User: How can a small helical binder cover a surface that mixes greasy side chains with acids and exposed backbone? The target is a DUF2283 domain-containing protein from Psychromonas.

Target: MKKVSFINIEDEGIDLILSFAVYDSEPSAIESLILMRTPRYELLLDDHERGVAVSFKNHEQSSLLKSVVLGTDIVEIFNQENKYILDMRHVDKDELNELEKILKKMNFDNRFTIVRPS

Starting binder: SKEIERKKKRLYELMMETLQAEQDYYHAYANSGSPGAEEAMKEAKERIAELQRQIEEVKQELLALL

Predicted structure:
């Protein structure tokens, strides 16, 4: 499980970007998990290339988002190859509300599942 | 049709390069106290701007062929 120090959201331009600043045990050893979608250009791409790209660190593994489990304290991000379990306890409540909003924007055509545990 | 497919592949490649550049930006941002982070953020922003210009050009070329 990775701890989230903060998140960043870009949703006013062409790109929809959600980034998580994460660490395992050392808060000074921060890495970045990015969800990105650019709907404006997708119609020019093949269907299987459309959706939210998930990128972790400086790797070229581009795989599409499959689901998000959106809990209060824990967020889980699933793409085809990976599962990221994110501890959101240190993230401001207002930012958690904005997280849900950008995920809904990214999911305008239902290409991934948002699950809210009870 | 060959030219259309070539441009679609080019567009996809540019979008993937943009994702990498955004990754570079946010990694540097998250580590903004580190030496060289400010320069890395600047370089990533310049790369993103250039990639966006190239994407727009390929988009226009593709639309003209379709």
């Amino acid at each position: 499980m990775k701890k989230v120090s903060f998140i960043n959201i870009e949703d006013e331009g062409i790109d929809l970007i959600l980034s998580f600043a994460v660490y395992d045990s050392e808060p000074s050893a921060i890495e970045s998990l990015i969800l990105m979608r650019t709907p404006r250009y997708e119609l020019l791409l093949d269907d299987h290339e459309r959706g939210v790209a998930v990128s972790f660190k400086n790797h070229e593994q581009s795989s599409l988002l499959k689901s998000v489990v959106l809990g209060t304290d824990i967020v889980e991000i699933f793409n085809q190859e990976n599962k990221y379990i994110l501890d959101m306890r240190h993230v401001d409540k207002d930012e958690l509300n904005e997280l849900e909003k950008i995920l809904k924007k990214m999911n305008f055509d239902n290409r991934f599942t948002i699950v809210r545990p009870s | 049709s060959k030219e259309i497919e070539r441009k679609k592949k080019r567009l996809y490649e540019l979008m993937m390069e943009t994702l990498q550049a955004e990754q570079d930006y946010y990694h540097a941002y998250a580590n903004s106290g580190s030496p060289g982070a400010e320069e890395a953020m600047k370089e990533a922003k310049e790369r993103i701007a250039e990639l966006q210009r190239q994407i727009e050009e390929v988009k226009q070329e593709l639309l003209a062929l379709l």

Expert: It has to bury the greasy patches without stranding polar groups. Here its first helix lies across the target's strands, and both helices reach target Y41 and L44. All structures and outcomes here are computed predictions, not measurements.

User: How does E to Y at binder position 56 look for binding?

Expert: Very poor; predicted binding deteriorates sharply. E56, on the second helix, only grazes target Y41. With the bulky ring there is no reliable pose, so contacts cannot explain the loss.

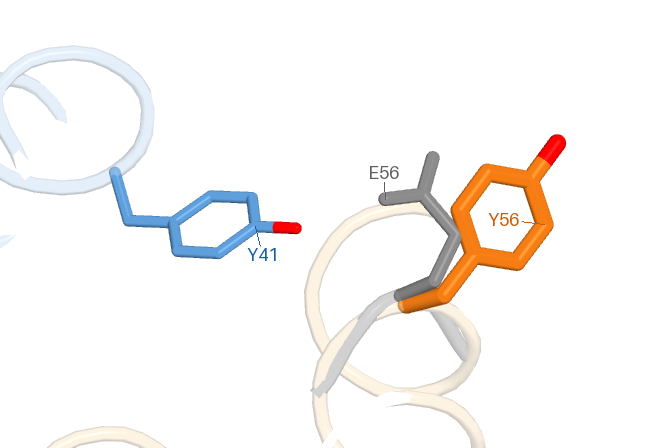
E to Y at position 56, overlaid on the earlier pose near target Y41, with the old side chain gray, the new orange and target residues blue. Each close-up shows one of several predicted models, with close polar atoms joined by dashes; the text counts only contacts that most of the models share.

User: Is binding lower or higher after H to T at position 27?

Expert: Higher, as predicted. On the first helix, histidine only brushes target I30, E31 and S32, whereas threonine hydrogen bonds to S32. The bond or the more compact shape could be responsible. This becomes the working design.

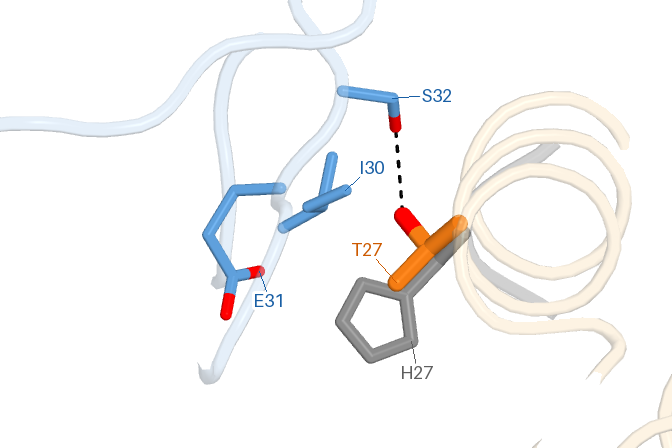
H to T at position 27, beside target I30, E31 and S32.

User: With Q to N at position 23, is the binder stronger or weaker?

Expert: Neither; it is predicted to be comparable. The shorter amide loses contact with target F56 and K57 but still hydrogen bonds to S55 and the S32 backbone, which may suffice. Q23 stays.

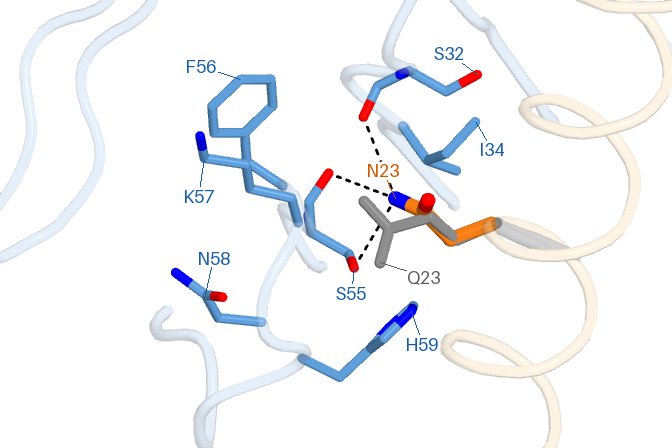
Q to N at position 23, among target S32, I34, S55 and K57.

User: Does Y to K at position 12 make a better binder?

Expert: No, a worse one in the prediction. Both residues touch target L45 and E49, and lysine adds a salt bridge to E49. That apparently cannot replace a broad ring against the leucine, so Y12 stays.

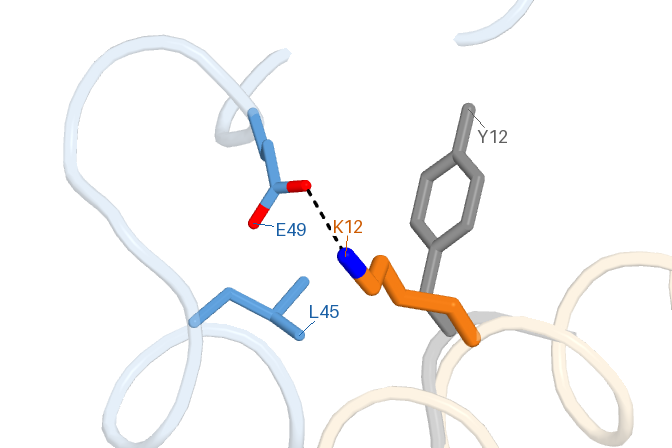
Y to K at position 12, with target L45 and E49.

User: Would Q to L at position 23, A to H at 30 and Q to M at 52 be a step backward?

Expert: Yes, predicted binding worsens greatly. Binder L23 forfeits the hydrogen bonds to target S32 and S55, although H30 adds one to S32 and reaches F6 and A21. Position 52 still skims target D15. Losing the amide is a plausible cause, but no mutation is isolated, and none is kept.

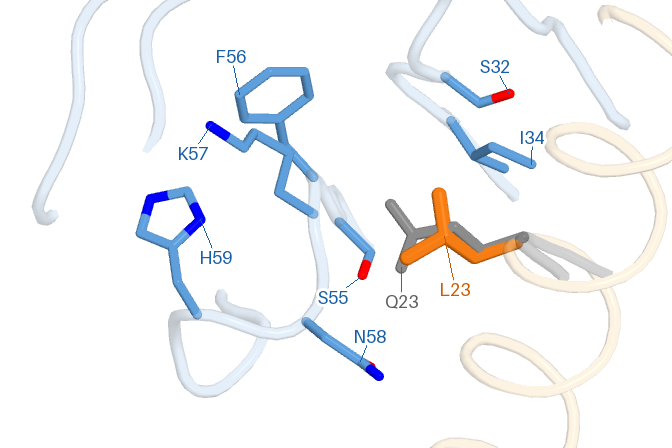
Q to L at position 23, near target S32, I34 and S55.

User: How does I to A at position 55 look?

Expert: Promising: predicted binding improves. Alanine still touches target Y41 from the second helix, while binder L11 now reaches that ring and Q20 hydrogen bonds to target N58. Less bulk may let the helices settle better. The working design takes A55.

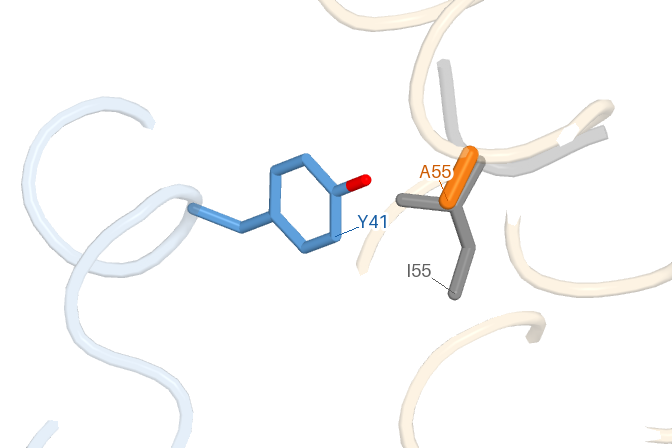
I to A at position 55, against target Y41.

User: Is binding lower or higher after D to N at position 24?

Expert: Essentially the same, by prediction. Aspartate hydrogen bonds to target N58, while asparagine finds no lasting partner, suggesting that this loop contact is dispensable. D24 stays.

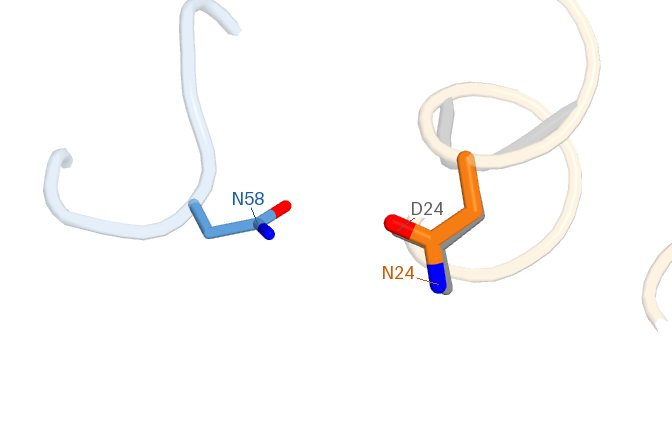
D to N at position 24, near target N58.

User: With A55 in place, is Q to N at position 23 stronger or weaker?

Expert: Again comparable in the model. Asparagine loses the bonds to target S55 but holds the S32 backbone and touches I34 and N58. Either amide seems adequate, and Q23 remains.

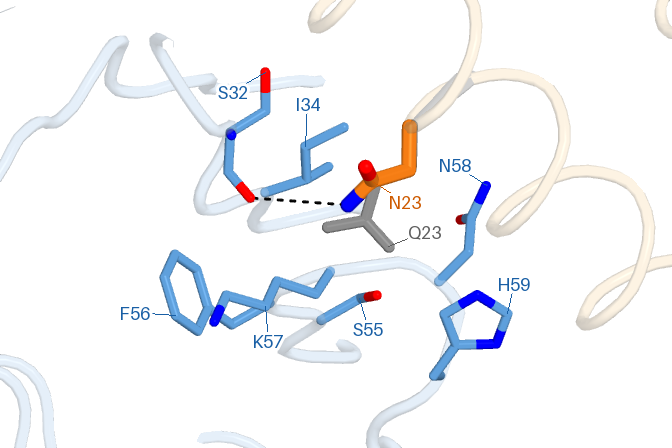
Q to N at position 23, with target S32, I34, S55 and N58.

User: Do K to M at position 8, L to H at 19 and A to L at 30 make a better binder?

Expert: No, a far worse one is predicted, in a different pose. Binder M8 meets target Y41 and L45, H19 leaves I34, M36 and S55 for I17, and L30 loses target I30. A polar ring may suit the greasy site at 19 badly, though blame cannot be assigned. All three are dropped.

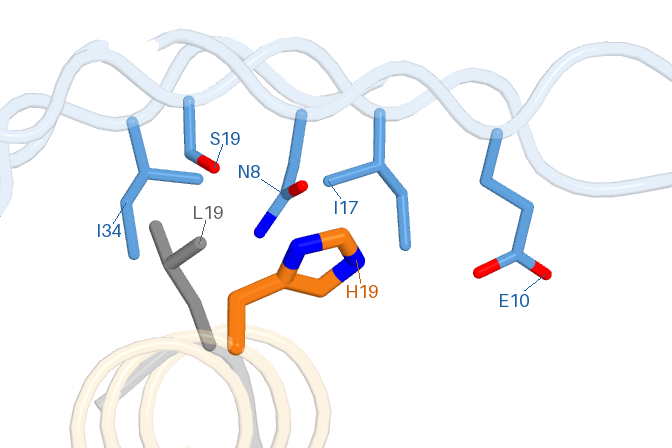
L to H at position 19, with the old binder overlaid on the new pose near target I17 and I34.

User: Would K to L at position 8, L to M at 19 and K to R at 45 be a step backward?

Expert: Yes, a large one in predicted binding. Binder L8 meets target L44, M19 adds A53 and V54, and position 45 still hardly reaches E10. Meanwhile binder L11 and Y12 both lose target L45, which may outweigh the gains. The set is discarded.

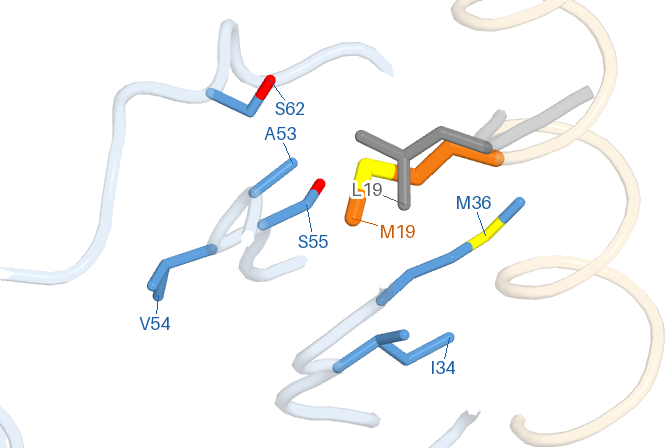
L to M at position 19, among target I34, M36, A53 and V54.

User: How does K to D at position 8 look on its own?

Expert: Poor; computed binding deteriorates. Lysine lies at the fringe of target L44, L45 and D46. Aspartate puts negative charge near target D46 and E49, so repulsion is the likely cost. K8 stays.

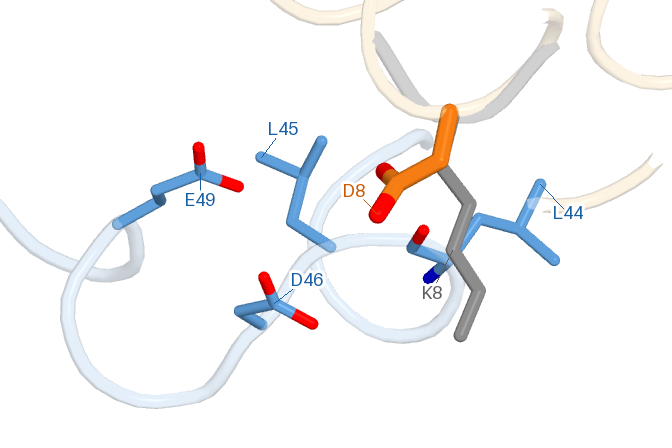
K to D at position 8, near target D46 and E49.

User: Is binding lower or higher after M to Q at position 16, K to F at 59 and L to T at 62?

Expert: Higher, the model predicts. Binder K59 holds a positive charge near target R40, whereas F59 lies against R40, Y41 and L44 without that repulsion. T62 keeps touching target L44, and Q16 loses a marginal contact with target S62. The ring is an appealing explanation, but the credit belongs to the set, and all three join the working design.

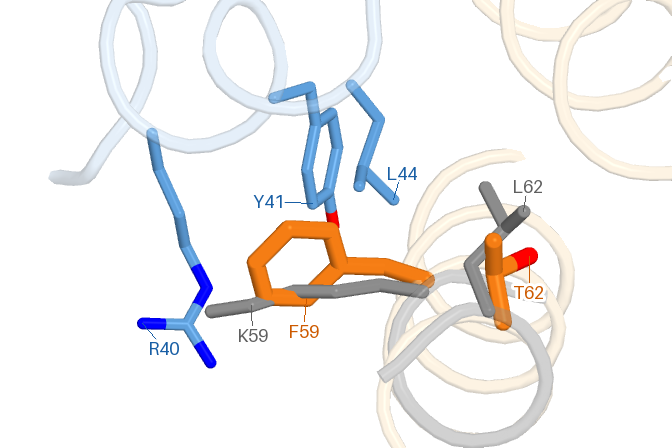
K to F at position 59 and L to T at 62, with target R40, Y41 and L44.

User: With Y to R at position 26, N to H at 31 and E to M at 56, is it stronger or weaker?

Expert: Much weaker, computationally, with no dependable pose. In the working design, Y26 covers target N8, S19 and I34 and hydrogen bonds to E10. Binder N31 bonds to the target I30 backbone, and E56 now pairs with R40 and bonds to Y41. Any of these could matter, so all three stay.

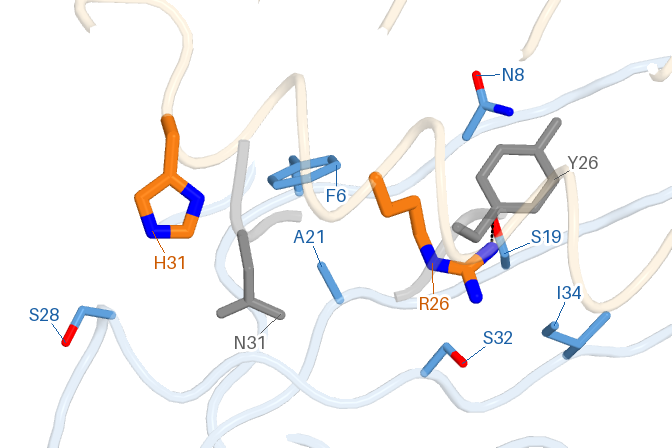
Y to R at position 26 and N to H at 31, near target N8, S19, S32 and I34.

User: Does F to Y at position 59 make a better binder?

Expert: No, it is predicted to be no different. Both rings contact target R40, Y41 and L44, and the hydroxyl adds no hydrogen bond. F59 stays.

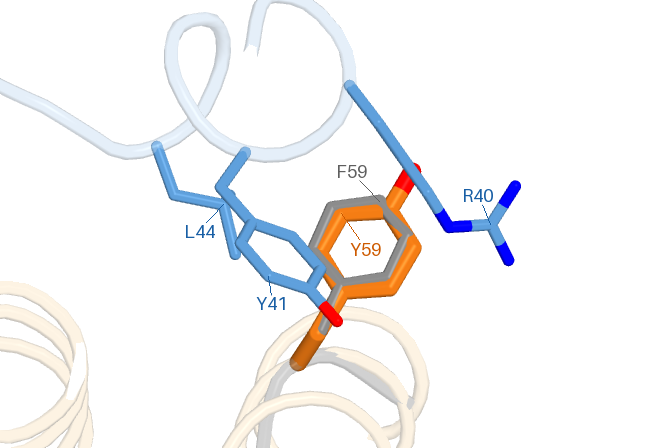
F to Y at position 59, against target R40, Y41 and L44.

User: Would T to I at position 27 be a step backward?

Expert: More like standing still, in the prediction. Isoleucine trades the bonds to target S32 for packing against K57 and N58, while binder Q23 gains a bond to S32. Threonine's hydroxyl thus seems replaceable, and the branched shape they share may suit this spot better than histidine. T27 stays.

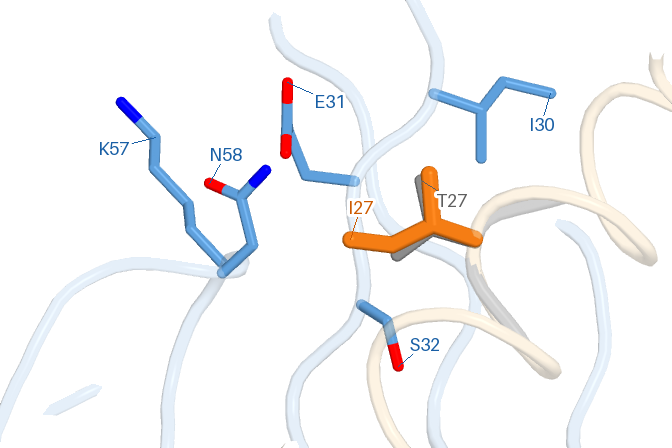
T to I at position 27, with target S32, K57 and N58.

User: How does L to M at position 19 look alone?

Expert: Unremarkable, with predicted binding unchanged. Methionine keeps target I34, M36 and S55 and adds A53 and V54. The earlier loss with M19 therefore probably involved the mutations at 8 or 45, although the background has since changed. L19 stays.

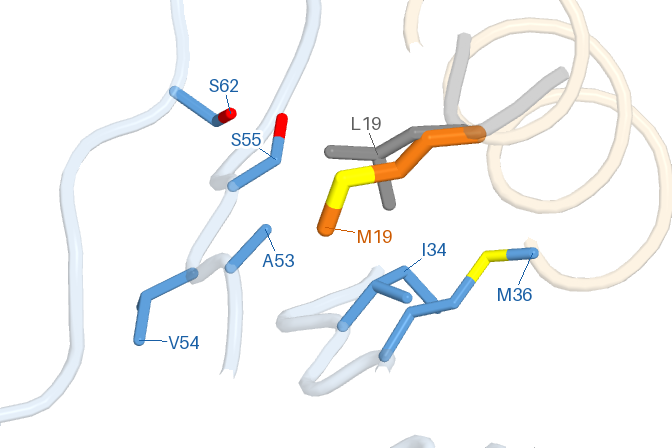
L to M at position 19, beside target I34, M36, A53 and S55.

User: Is binding lower or higher after A to V at position 55?

Expert: Neither; the prediction is essentially the same. Both touch target Y41, and with valine binder L63 reaches L44 while E56 loses its backbone bond to Y41. There seems to be room for valine, though the larger isoleucine fared worse than alanine. A55 stays.

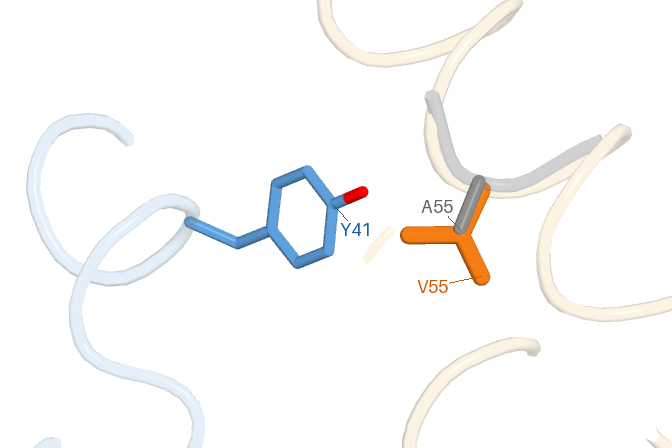
A to V at position 55, next to target Y41.

User: With L to F at position 19, Y to I at 26 and Y to M at 29, is it stronger or weaker?

Expert: Weaker, as modelled. Binder F19 adds target A53 and S62, I26 gains F6 and A21 but loses I34 and the E10 bond, and M29 keeps F6 but loses N8. Farther along, binder L11 and Y12 let go of target L44, L45 and E49. Repacking the strands may unseat that end, and none is adopted.

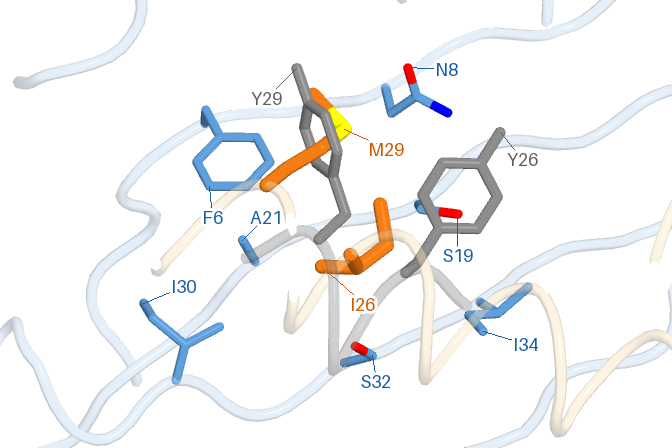
Y to I at position 26 and Y to M at 29, near target F6, N8 and S19.

User: Do M to R at position 15, Y to I at 26 and E to L at 56 make a better binder?

Expert: No, a much worse one is predicted, and the pose moves. Binder R15 bonds to target T38 but leaves L45, I26 again lacks the E10 bond, and L56 exchanges R40 and Y41 for I14. Binder Y12 also loses target L45 and E49. The causes cannot be separated, and the working design stands.

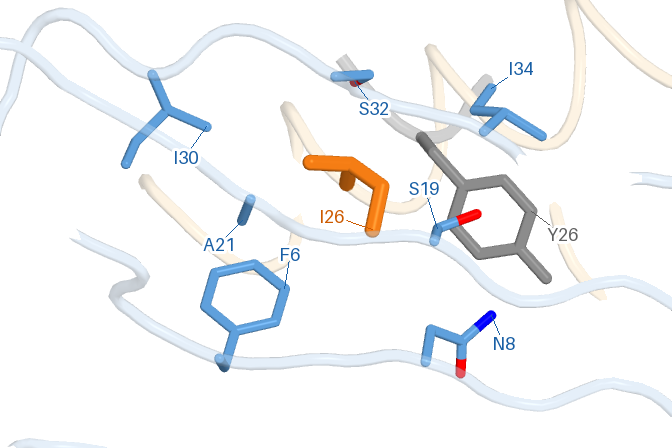
Y to I at position 26, with target F6, S19 and A21.

User: Which design is best overall?

Expert: The one carrying Q16, T27, A55, F59 and T62. It is predicted to bind far better than the start, with a confidently modelled interface.

Final binder: SKEIERKKKRLYELMQETLQAEQDYYTAYANSGSPGAEEAMKEAKERIAELQRQAEEVFQETLALL

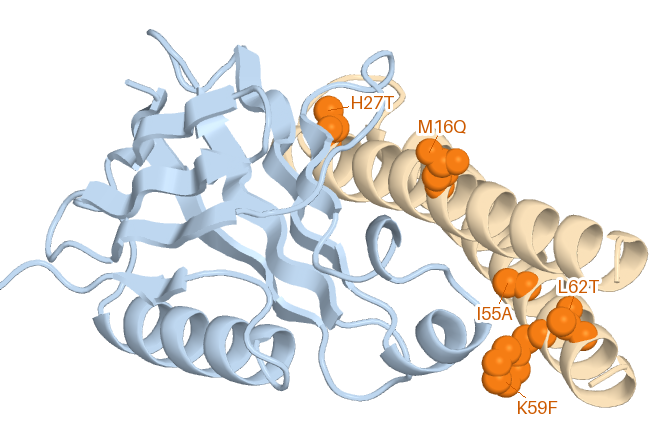
The final complex, with the target pale blue, the binder pale orange and side chains that differ from the start as orange spheres.

User: What does this target want from a binder?

Expert: The predictions favor nonpolar cover for target Y41, L44 and L45, supplied by binder L11, Y12, M15, a small residue at 55 and, tentatively, a ring at 59. Along the target's strands they favor leucine or methionine at binder position 19, an amide at 23 to meet the backbone, and threonine or isoleucine at 27. Tyrosines at 26 and 29 look worth keeping, though they were only changed in combinations. Every design that replaced E56, which ends up paired with target R40, fared far worse. The predictions disfavor an acid at binder position 8, lysine at 12, isoleucine at 55, and new contacts gained at the cost of the hold on target L45.